Biochemist: The target is bacterial ribosome-binding factor A, possibly only one domain of it, and the binder is a nanobody. Both chains are numbered sequentially.
Target sequence: MGGKIERRQKKLESLIRKEIEDVIRREVSDPRIIFFTITSVKISPDLRHVKVMISFMGSEEEKRIAFEGIKSAEKYIQNRLAKRLSIKYMPSVEFLLDERKEYRIEEILKEIRDERDKKKDS
Starting nanobody, the first incumbent: QVQLQESGGGLVQAGGSLRLSCTTSGLTSSIRSISWFRQAPGEEREFVGAIRVIIDYRDYADSVKGRFTISRDNAKNTFYLQMNSLKTEDTAVYYCAALVKEPDAPNGYYNYWGQGTQVTVSS

Backbone model:
């Protein structure tokens, strides 16, 4: 019994992961949320809730305004995902900000260097 | 305050090329990113590509990767969208948008949009 639920969870997580970036890009036009990565998709064991971890390129302030954009579109995104996946019982979708610094450390350091180099030119 | 004006749209045959321009004015040094969106009749406005200005990082929608390229001319305050190998599916109104960090305002990020330019790709 547990193995069937776990396989269903993984299949649904995989489907959502594949579609969610395209839904955001094709159906949510907000310059605040362009430079994002979906870092994980986890569905609850009862298949009623899915948590989507999302990260953003930029400063902490830029990440927070991008996350505000995602939260404001959260229900709309959920509805569009349900239509794309052709499922009647779409789990609730909750976006969570992934604050791990895996990708952005390199980009932040490059931005700092570029800001410093521009000051030297003036 | 940033103003944006697109130009360069028009009619082109499939397989052809077109270069769009997005000319910026106002607080142009406060622009954090420039992005291109497009909207075909009856569809939502969708992401095409974007550039983060300071770190010169570009990203593109999968449907246009390898065919579209963003570039810029800082002397003219202009960003370009080079569109090659055009398909009829690329027919849309193309918009540029800017994410701007206004000085001296906490959480002072604002979106500015151009008016759009029509691109029509005929078979």
């Amino acid at each position: 019994m547990g193995g069937k639920i776990e396989r269903r969870q993984k299949k649904l997580e995989s489907l959502i992961r594949k579609e969610i970036e395209d839904v955001i890009r094709r159906e949510v036009s907000d310059p605040r949320i362009i430079f994002f990565t979906i870092t994980s998709v986890k569905i609850s064991p009862d298949l009623r809730h899915v948590k989507v971890m999302i990260s953003f390129m930029g400063s902490e302030e830029e990440k927070r305004i991008a996350f505000e954009g995602i939260k404001s579109a959260e229900k709309y995104i959920q509805n569009r995902l349900a239509k794309r996946l052709s499922i009647k019982y779409m789990p609730s979708v909750e976006f969570l900000l992934d604050e791990r610094k895996e990708y952005r450390i390199e980009e932040i350091l490059k931005e700092i260097r570029d800001e410093r180099d521009k000051k030297k030119d003036s | 305050q940033v103003q944006l004006q697109e130009s360069g749209g028009g009619l082109v045959q499939a397989g052809g090329s077109l270069r769009l321009s997005c000319t910026t004015s106002g607080l142009t040094s406060s622009i954090r990113s420039i992005s291109w969106f497009r909207q075909a009749p009856g569809e939502e406005r969708e992401f095409v590509g974007a550039i983060r200005v300071i770190i010169d990082y570009r990203d593109y929608a999968d449907s246009v990767k390898g065919r579209f390229t963003i570039s810029r001319d800082n002397a003219k305050n202009t960003f370009y969208l080079q569109m090659n190998s055009l398909k009829t599916e690329d027919t849309a109104v193309y918009y540029c948008a800017a994410l701007v960090k206004e000085p001296d305002a906490p959480n002072g990020y604002y979106n500015y949009w151009g008016q759009g330019t029509q691109v029509t790709v005929s078979s």
Every structure and every binding outcome we discuss is a computer prediction, not a laboratory measurement.

Biochemist: The first design carries two mutations in CDR3: serine in place of Asp104 and tryptophan in place of Tyr109. In the incumbent, Asp104 has no steady contact with the target, while Tyr109 packs against the target's Glu61, Glu62 and Ile65. Is predicted binding worse or better with this pair?

Structural biologist: Better, by prediction, so both mutations are carried forward. Trp109 keeps all three of the tyrosine's contacts and adds a hydrogen bond to the target's Glu61. Elsewhere, the binder's Arg52 side chain gains a hydrogen bond to the backbone of Met57, and its Trp113 now packs on Ser29. Ser104 still has no steady contact. The larger aromatic surface at 109 may help, but the two changes came together, so neither can claim the credit.

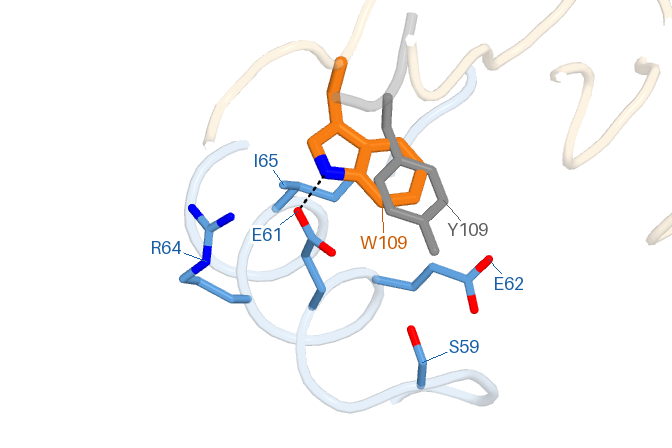
Tryptophan in place of Tyr109, with the old side chain in gray, the new one in orange and target residues including Glu61, Glu62 and Ile65 in blue. Only one of the repeated predictions is pictured each time, with dashes for its possible hydrogen bonds; the text follows the consensus of the predictions, so the two can differ.

Biochemist: Next, two mutations in CDR2: methionine in place of Ile55 and methionine in place of Asp59. Ile55 only grazes the target's Met57. Asp59 forms a salt bridge with the target's Arg25 and packs on Phe35. Is the pair favourable or unfavourable for predicted binding?

Structural biologist: Unfavourable, and by a wide margin in the predictions. The incumbent stays. The model finds no trustworthy placement for this design, so there are no new contacts to read. Methionine is uncharged and cannot replace the salt bridge to Arg25, which may be the problem, though this design alone can't separate the two mutations.

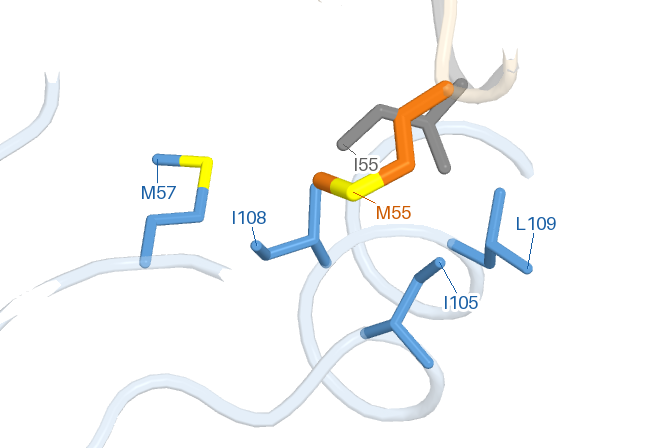
Methionine in place of Ile55, laid onto the earlier design's pose, near target residues including Met57 and Ile108.

Biochemist: True or false: relative to the incumbent, tyrosine in place of Arg32 in CDR1, together with isoleucine in place of Tyr57 in CDR2, would favor predicted binding? Arg32 makes a salt bridge with the target's Glu62, and Tyr57 packs on Phe35 and Met57.

Structural biologist: False; the pair is predicted to disfavor binding, though it isn't among the severe losses. The incumbent stays. Tyr32 still packs on Glu62 but has no charge to pair with it, and Ile57 makes only slight contact with Phe35 and Met57. The binder's Glu44 also loses its packing on the target's Glu27. Lost charge and lost aromatic surface are both plausible causes, and this design doesn't tell them apart.

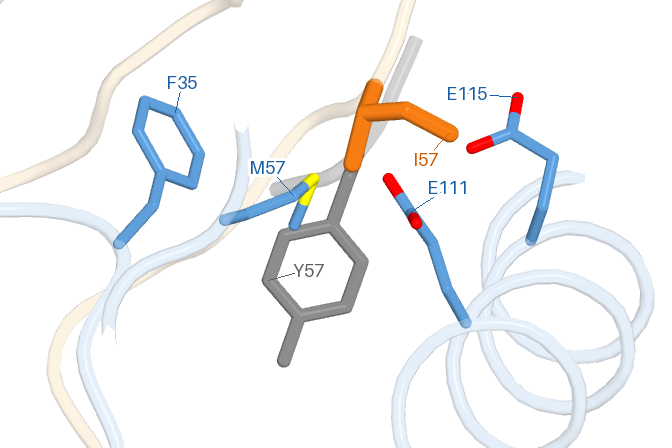
Isoleucine in place of Tyr57, near target residues including Phe35 and Met57.

Biochemist: Suppose someone swapped in aspartate in place of Ala50, in CDR2. The alanine packs on the target's Ile34 and Phe35. Would that be an upgrade for predicted binding?

Structural biologist: No, a steep predicted downgrade, and the incumbent stays. No reliable pose emerges with Asp50. The likely reason is polarity: a negative charge is a poor match for two hydrophobic side chains.

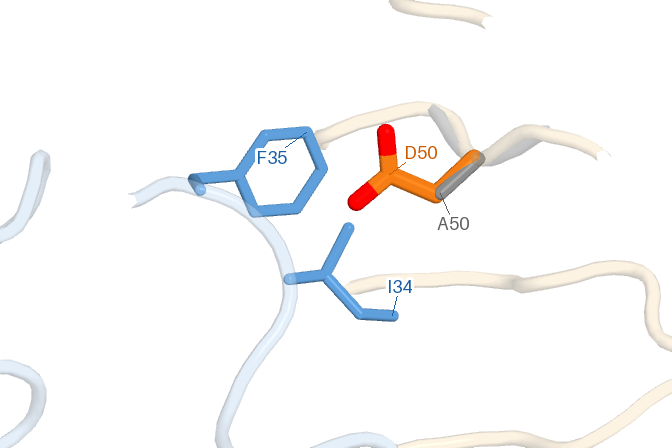
Aspartate in place of Ala50, laid onto the earlier design's pose, near the target's Ile34 and Phe35.

Biochemist: I would like to know how the variant with proline in place of Arg32 compares with the incumbent in predicted affinity. This is the CDR1 arginine that pairs with the target's Glu62.

Structural biologist: It is predicted to fall far short of the incumbent, which stays. The model can't settle on a pose, so Pro32 has no dependable contacts to describe. Proline has no positive charge to offer Glu62, and that may contribute.

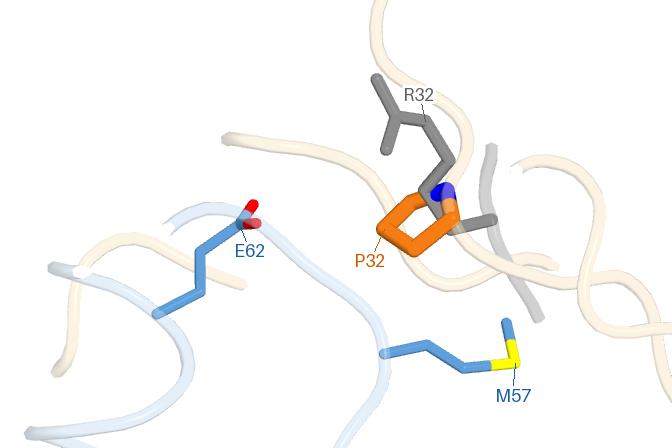
Proline in place of Arg32, near the target's Met57 and Glu62.

Biochemist: In CDR3, Asn111 hydrogen-bonds to the target's Asp30 and packs on Pro31. Is predicted binding worse or better with threonine in place of Asn111?

Structural biologist: Better, according to the predictions, and Thr111 joins the incumbent. The hydrogen bond to Asp30 disappears, while the packing on Pro31 remains. Threonine is less polar than asparagine, which may suit a proline neighbour better. The modelled hydrogen bond, at least, doesn't seem to be needed.

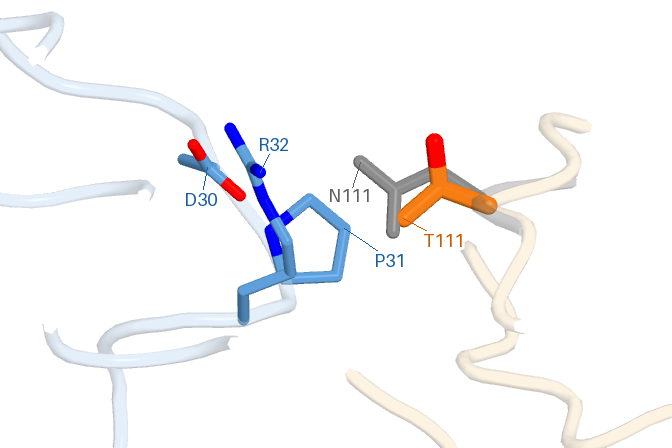
Threonine in place of Asn111, near the target's Asp30, Pro31 and Arg32.

Biochemist: Ala97, also in CDR3, packs on the target's Pro31. Is histidine in place of Ala97 favourable or unfavourable for predicted binding?

Structural biologist: Unfavourable, with a large predicted loss. Ala97 is kept. The histidine design has no pose worth trusting. Size is the simplest explanation: histidine is much bulkier than alanine, and there may be no room for it against Pro31.

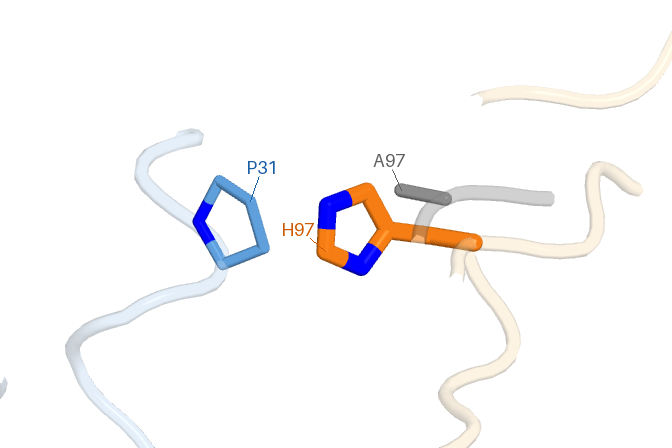
Histidine in place of Ala97, near the target's Pro31.

Biochemist: True or false: relative to the incumbent, serine in place of Tyr57 would favor predicted binding? The tyrosine sits in CDR2 and packs on the target's Phe35 and Met57.

Structural biologist: False; it is predicted to disfavor binding strongly, and Tyr57 stays. Ser57 makes only faint contact with Phe35 and Met57, and the whole binder shifts in the model. Serine is small and has no aromatic ring, so it probably can't cover those two residues.

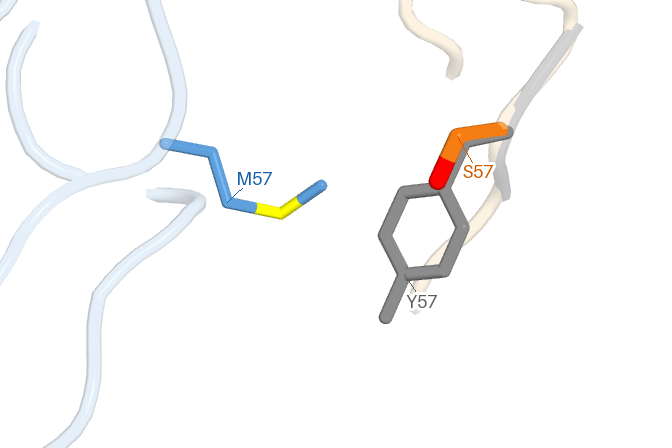
Serine in place of Tyr57, with the old binder laid onto the new pose, near the target's Met57.

Biochemist: Suppose someone swapped in lysine in place of Arg52, in CDR2. The arginine packs on the target's Phe35 and Met57 and forms a salt bridge with Glu62. Would that be an upgrade for predicted binding?

Structural biologist: Yes, a predicted upgrade, and Lys52 enters the incumbent. It packs on the same two residues and keeps the salt bridge with Glu62. The shared positive charge explains why the contacts survive, but the contact list doesn't show why lysine comes out ahead.

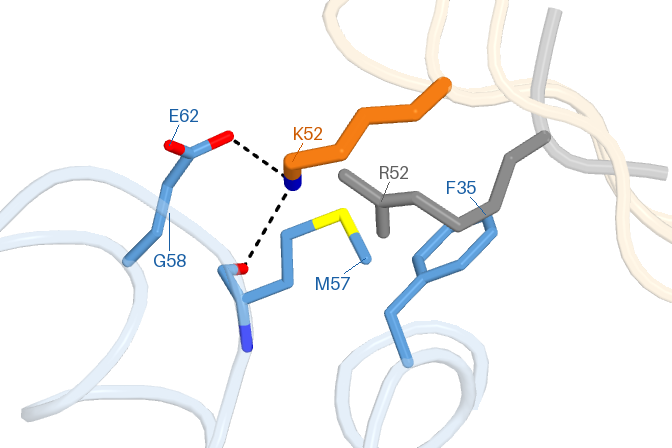
Lysine in place of Arg52, near the target's Phe35, Met57, Gly58 and Glu62.

Biochemist: I would like to know how phenylalanine in place of Ile51 compares with the incumbent in predicted affinity. Ile51 is in CDR2 and only just reaches the target's Phe35.

Structural biologist: It falls far short in the predictions, so Ile51 stays. Phe51 has the same marginal contact with Phe35, so the contacts don't account for the drop. The larger ring may be hard to accommodate at this position, but that is only a guess.

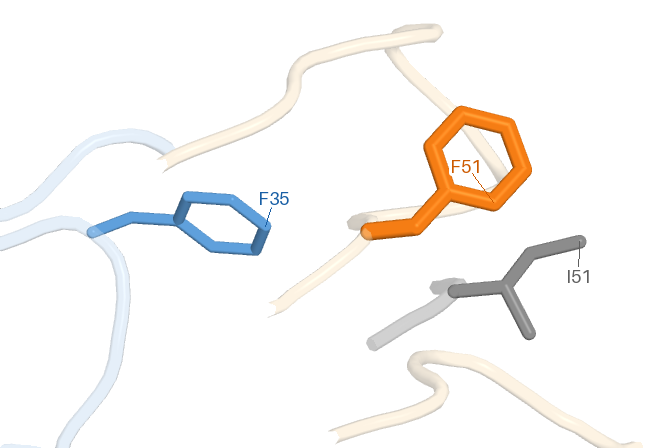
Phenylalanine in place of Ile51, near the target's Phe35.

Biochemist: Back to Asp59 in CDR2, with its salt bridge to the target's Arg25 and its packing on Phe35. Is predicted binding worse or better with tyrosine in place of Asp59?

Structural biologist: Much worse, by prediction, and the aspartate stays. Once more the model gives no dependable pose. Tyrosine lacks the negative charge that pairs with Arg25, the same deficit methionine had here. This time the mutation stands alone, so the loss does belong to position 59.

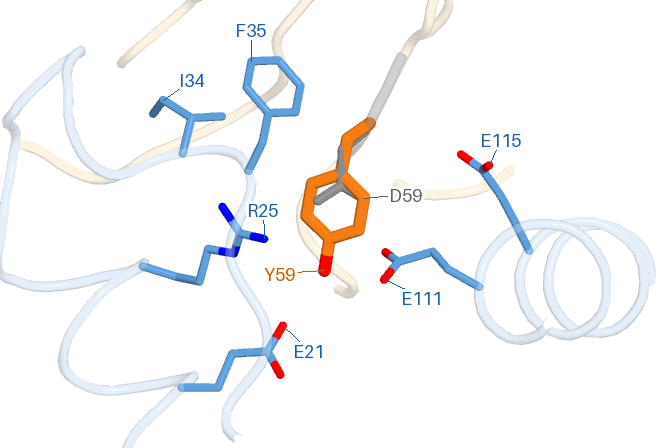
Tyrosine in place of Asp59, laid onto the earlier design's pose, near target residues including Arg25, Ile34 and Phe35.

Biochemist: Leu99, in CDR3, packs on the target's Arg32 and Ile65. Is tyrosine in place of Leu99 favourable or unfavourable for predicted binding?

Structural biologist: Unfavourable, again by a large predicted margin, and Leu99 stays. Tyr99 still packs on Arg32 but loses Ile65, and the binder's Ala97 no longer packs on Pro31. The backbone of the binder's Arg45 gains a hydrogen bond to Ser29, which evidently doesn't compensate. Tyrosine is bulkier and more polar than leucine, so it may be a poorer partner for Ile65.

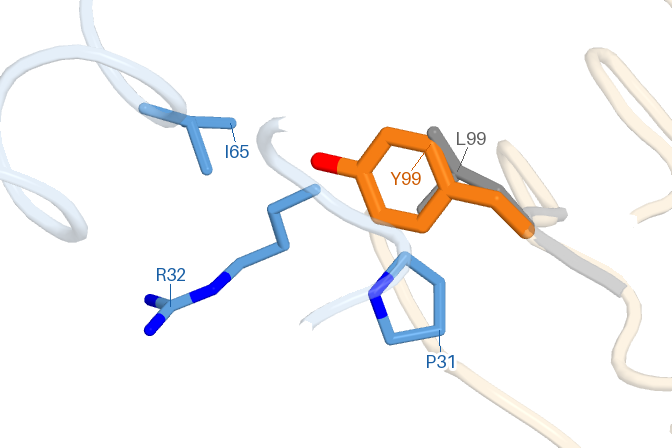
Tyrosine in place of Leu99, with the old binder laid onto the new pose, near the target's Pro31, Arg32 and Ile65.

Biochemist: True or false: relative to the incumbent, threonine in place of Ser33 in CDR1 would favor predicted binding? The serine has only slight contact with the target's Pro31 and Phe35.

Structural biologist: False; predicted binding is essentially unaffected, and the incumbent keeps its serine. Thr33 does pack on Phe35, but the predictions show no clear benefit. The two side chains are similar in size and polarity, which may be why so little changes.

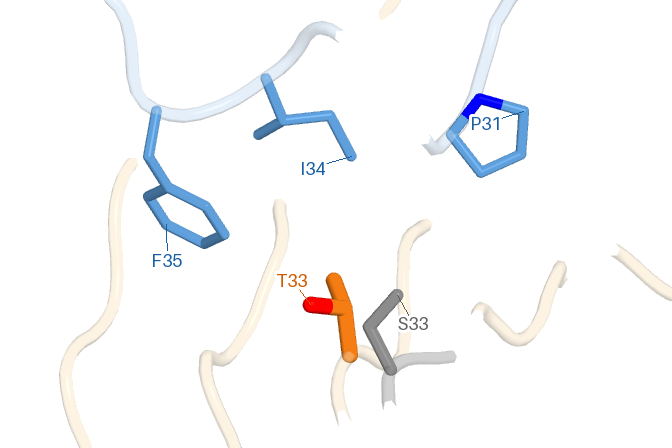
Threonine in place of Ser33, near the target's Pro31, Ile34 and Phe35.

Biochemist: Suppose someone swapped in glycine in place of Asp56, a CDR2 residue with no steady contact with the target. Would that be an upgrade for predicted binding?

Structural biologist: No, more of a wash in the predictions, and the incumbent is unchanged. Gly56 just brushes the target's Glu115, and the neighbouring Tyr57 gains packing on Glu111. Since Asp56 had no steady contact to lose, a small effect is unsurprising.

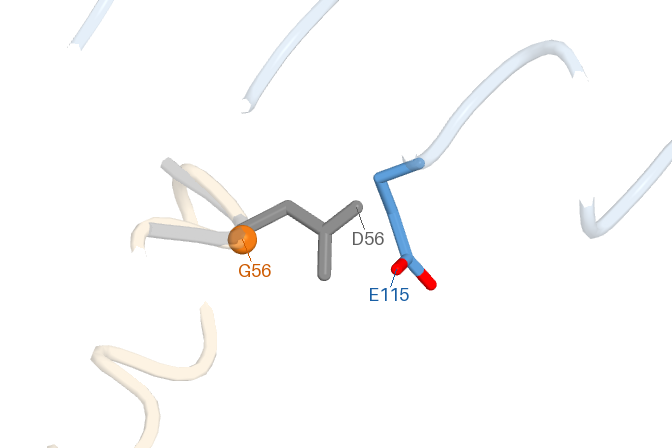
Glycine in place of Asp56, with the old binder laid onto the new pose, near the target's Glu115.

Biochemist: I would like to know how lysine in place of Arg32 compares with the incumbent in predicted affinity. In the current incumbent, this CDR1 arginine makes only slight contact with the target's Glu62.

Structural biologist: It matches the incumbent closely in the predictions, and Arg32 stays. Lys32 has the same slight contact with Glu62. Both side chains are positively charged, which probably explains why they are interchangeable here.

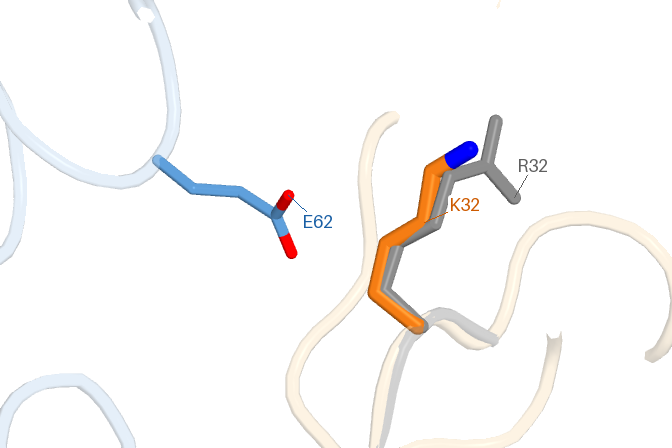
Lysine in place of Arg32, with the old binder laid onto the new pose, near the target's Glu62.

Biochemist: Tyr57 in CDR2 still packs on the target's Phe35 and Met57. Is predicted binding worse or better with arginine in place of Tyr57?

Structural biologist: Far worse, by prediction, and the tyrosine stays. No convincing pose is found. Arginine is long enough to reach, but it is charged and not aromatic, which probably makes it a poor substitute beside Phe35 and Met57.

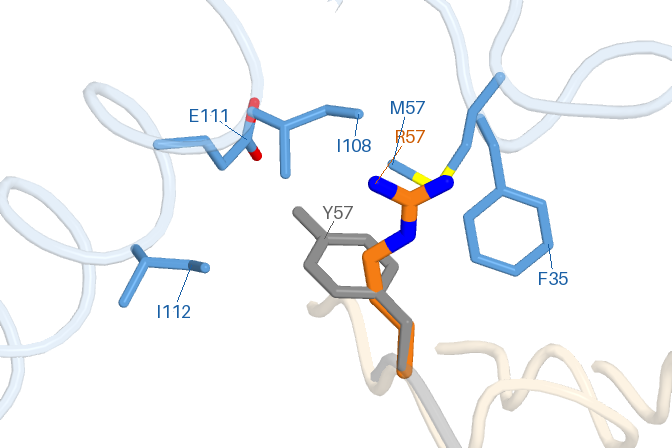
Arginine in place of Tyr57, laid onto the earlier design's pose, near target residues including Phe35, Met57 and Glu111.

Biochemist: Now a pair: threonine in place of Ser33 in CDR1 and phenylalanine in place of Tyr57 in CDR2. Ser33 has slight contact with the target's Pro31 and Phe35, and Tyr57 packs on Phe35 and Met57. Is the pair favourable or unfavourable for predicted binding?

Structural biologist: Neither; it looks neutral in the predictions, and the incumbent stands. Phe57 packs on the same two residues as the tyrosine, while Thr33 only skims Ile34 and Phe35. Phenylalanine keeps the aromatic ring and drops the hydroxyl, so the ring is probably what matters at 57.

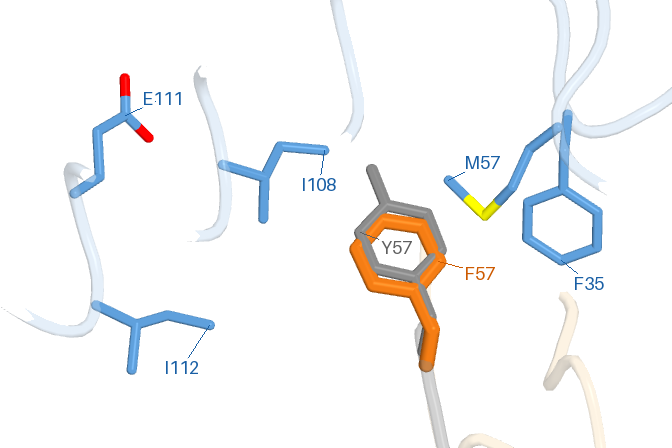
Phenylalanine in place of Tyr57, near target residues including Phe35, Met57 and Glu111.

Biochemist: Which design is the overall best, and how does it differ from the start?

Structural biologist: It is the incumbent carrying Lys52, Ser104, Trp109 and Thr111. It is predicted to bind far better than the starting nanobody, and its modelled interface is confident.
Final design: QVQLQESGGGLVQAGGSLRLSCTTSGLTSSIRSISWFRQAPGEEREFVGAIKVIIDYRDYADSVKGRFTISRDNAKNTFYLQMNSLKTEDTAVYYCAALVKEPSAPNGWYTYWGQGTQVTVSS

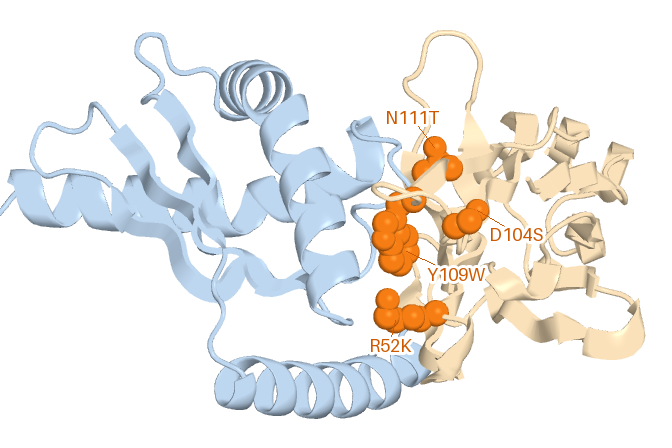
The whole final complex, with the target in pale blue, the binder in pale orange and the side chains that differ from the start as orange spheres.

Biochemist: What does this target want from a binder, then?

Structural biologist: The predictions favor a hydrophobic centre ringed by matched charges. The target's Ile34, Phe35 and Met57 form that centre. Position 57 of the binder needs an aromatic ring there: tyrosine and phenylalanine look equivalent, while serine and arginine fare badly. Position 50 favors small, nonpolar alanine over aspartate, and position 51 favors isoleucine over phenylalanine, for reasons the contacts don't show.

Biochemist: And the charges?

Structural biologist: Position 59 should keep its aspartate facing the target's Arg25, since both uncharged replacements are predicted to do badly. Position 52 needs a positive charge near Glu62, with lysine preferred to arginine. At 32, arginine and lysine look equal and proline should be avoided, though the slight contact in the final design leaves the role of charge there uncertain.

Biochemist: What about CDR3 and the framework?

Structural biologist: Beside Pro31, the predictions favor compact alanine at 97, not histidine, and threonine over asparagine at 111. Leucine suits 99, near Ile65, better than tyrosine. Tryptophan at 109 looks promising against Glu61, Glu62 and Ile65, but it arrived with Ser104, so its own share is unknown. Positions 33 and 56 tolerate the small changes tried. Framework residues Phe37, Glu46, Phe47 and Trp113 also make modelled contacts with the target, but none was varied, so keeping them is simply the cautious choice.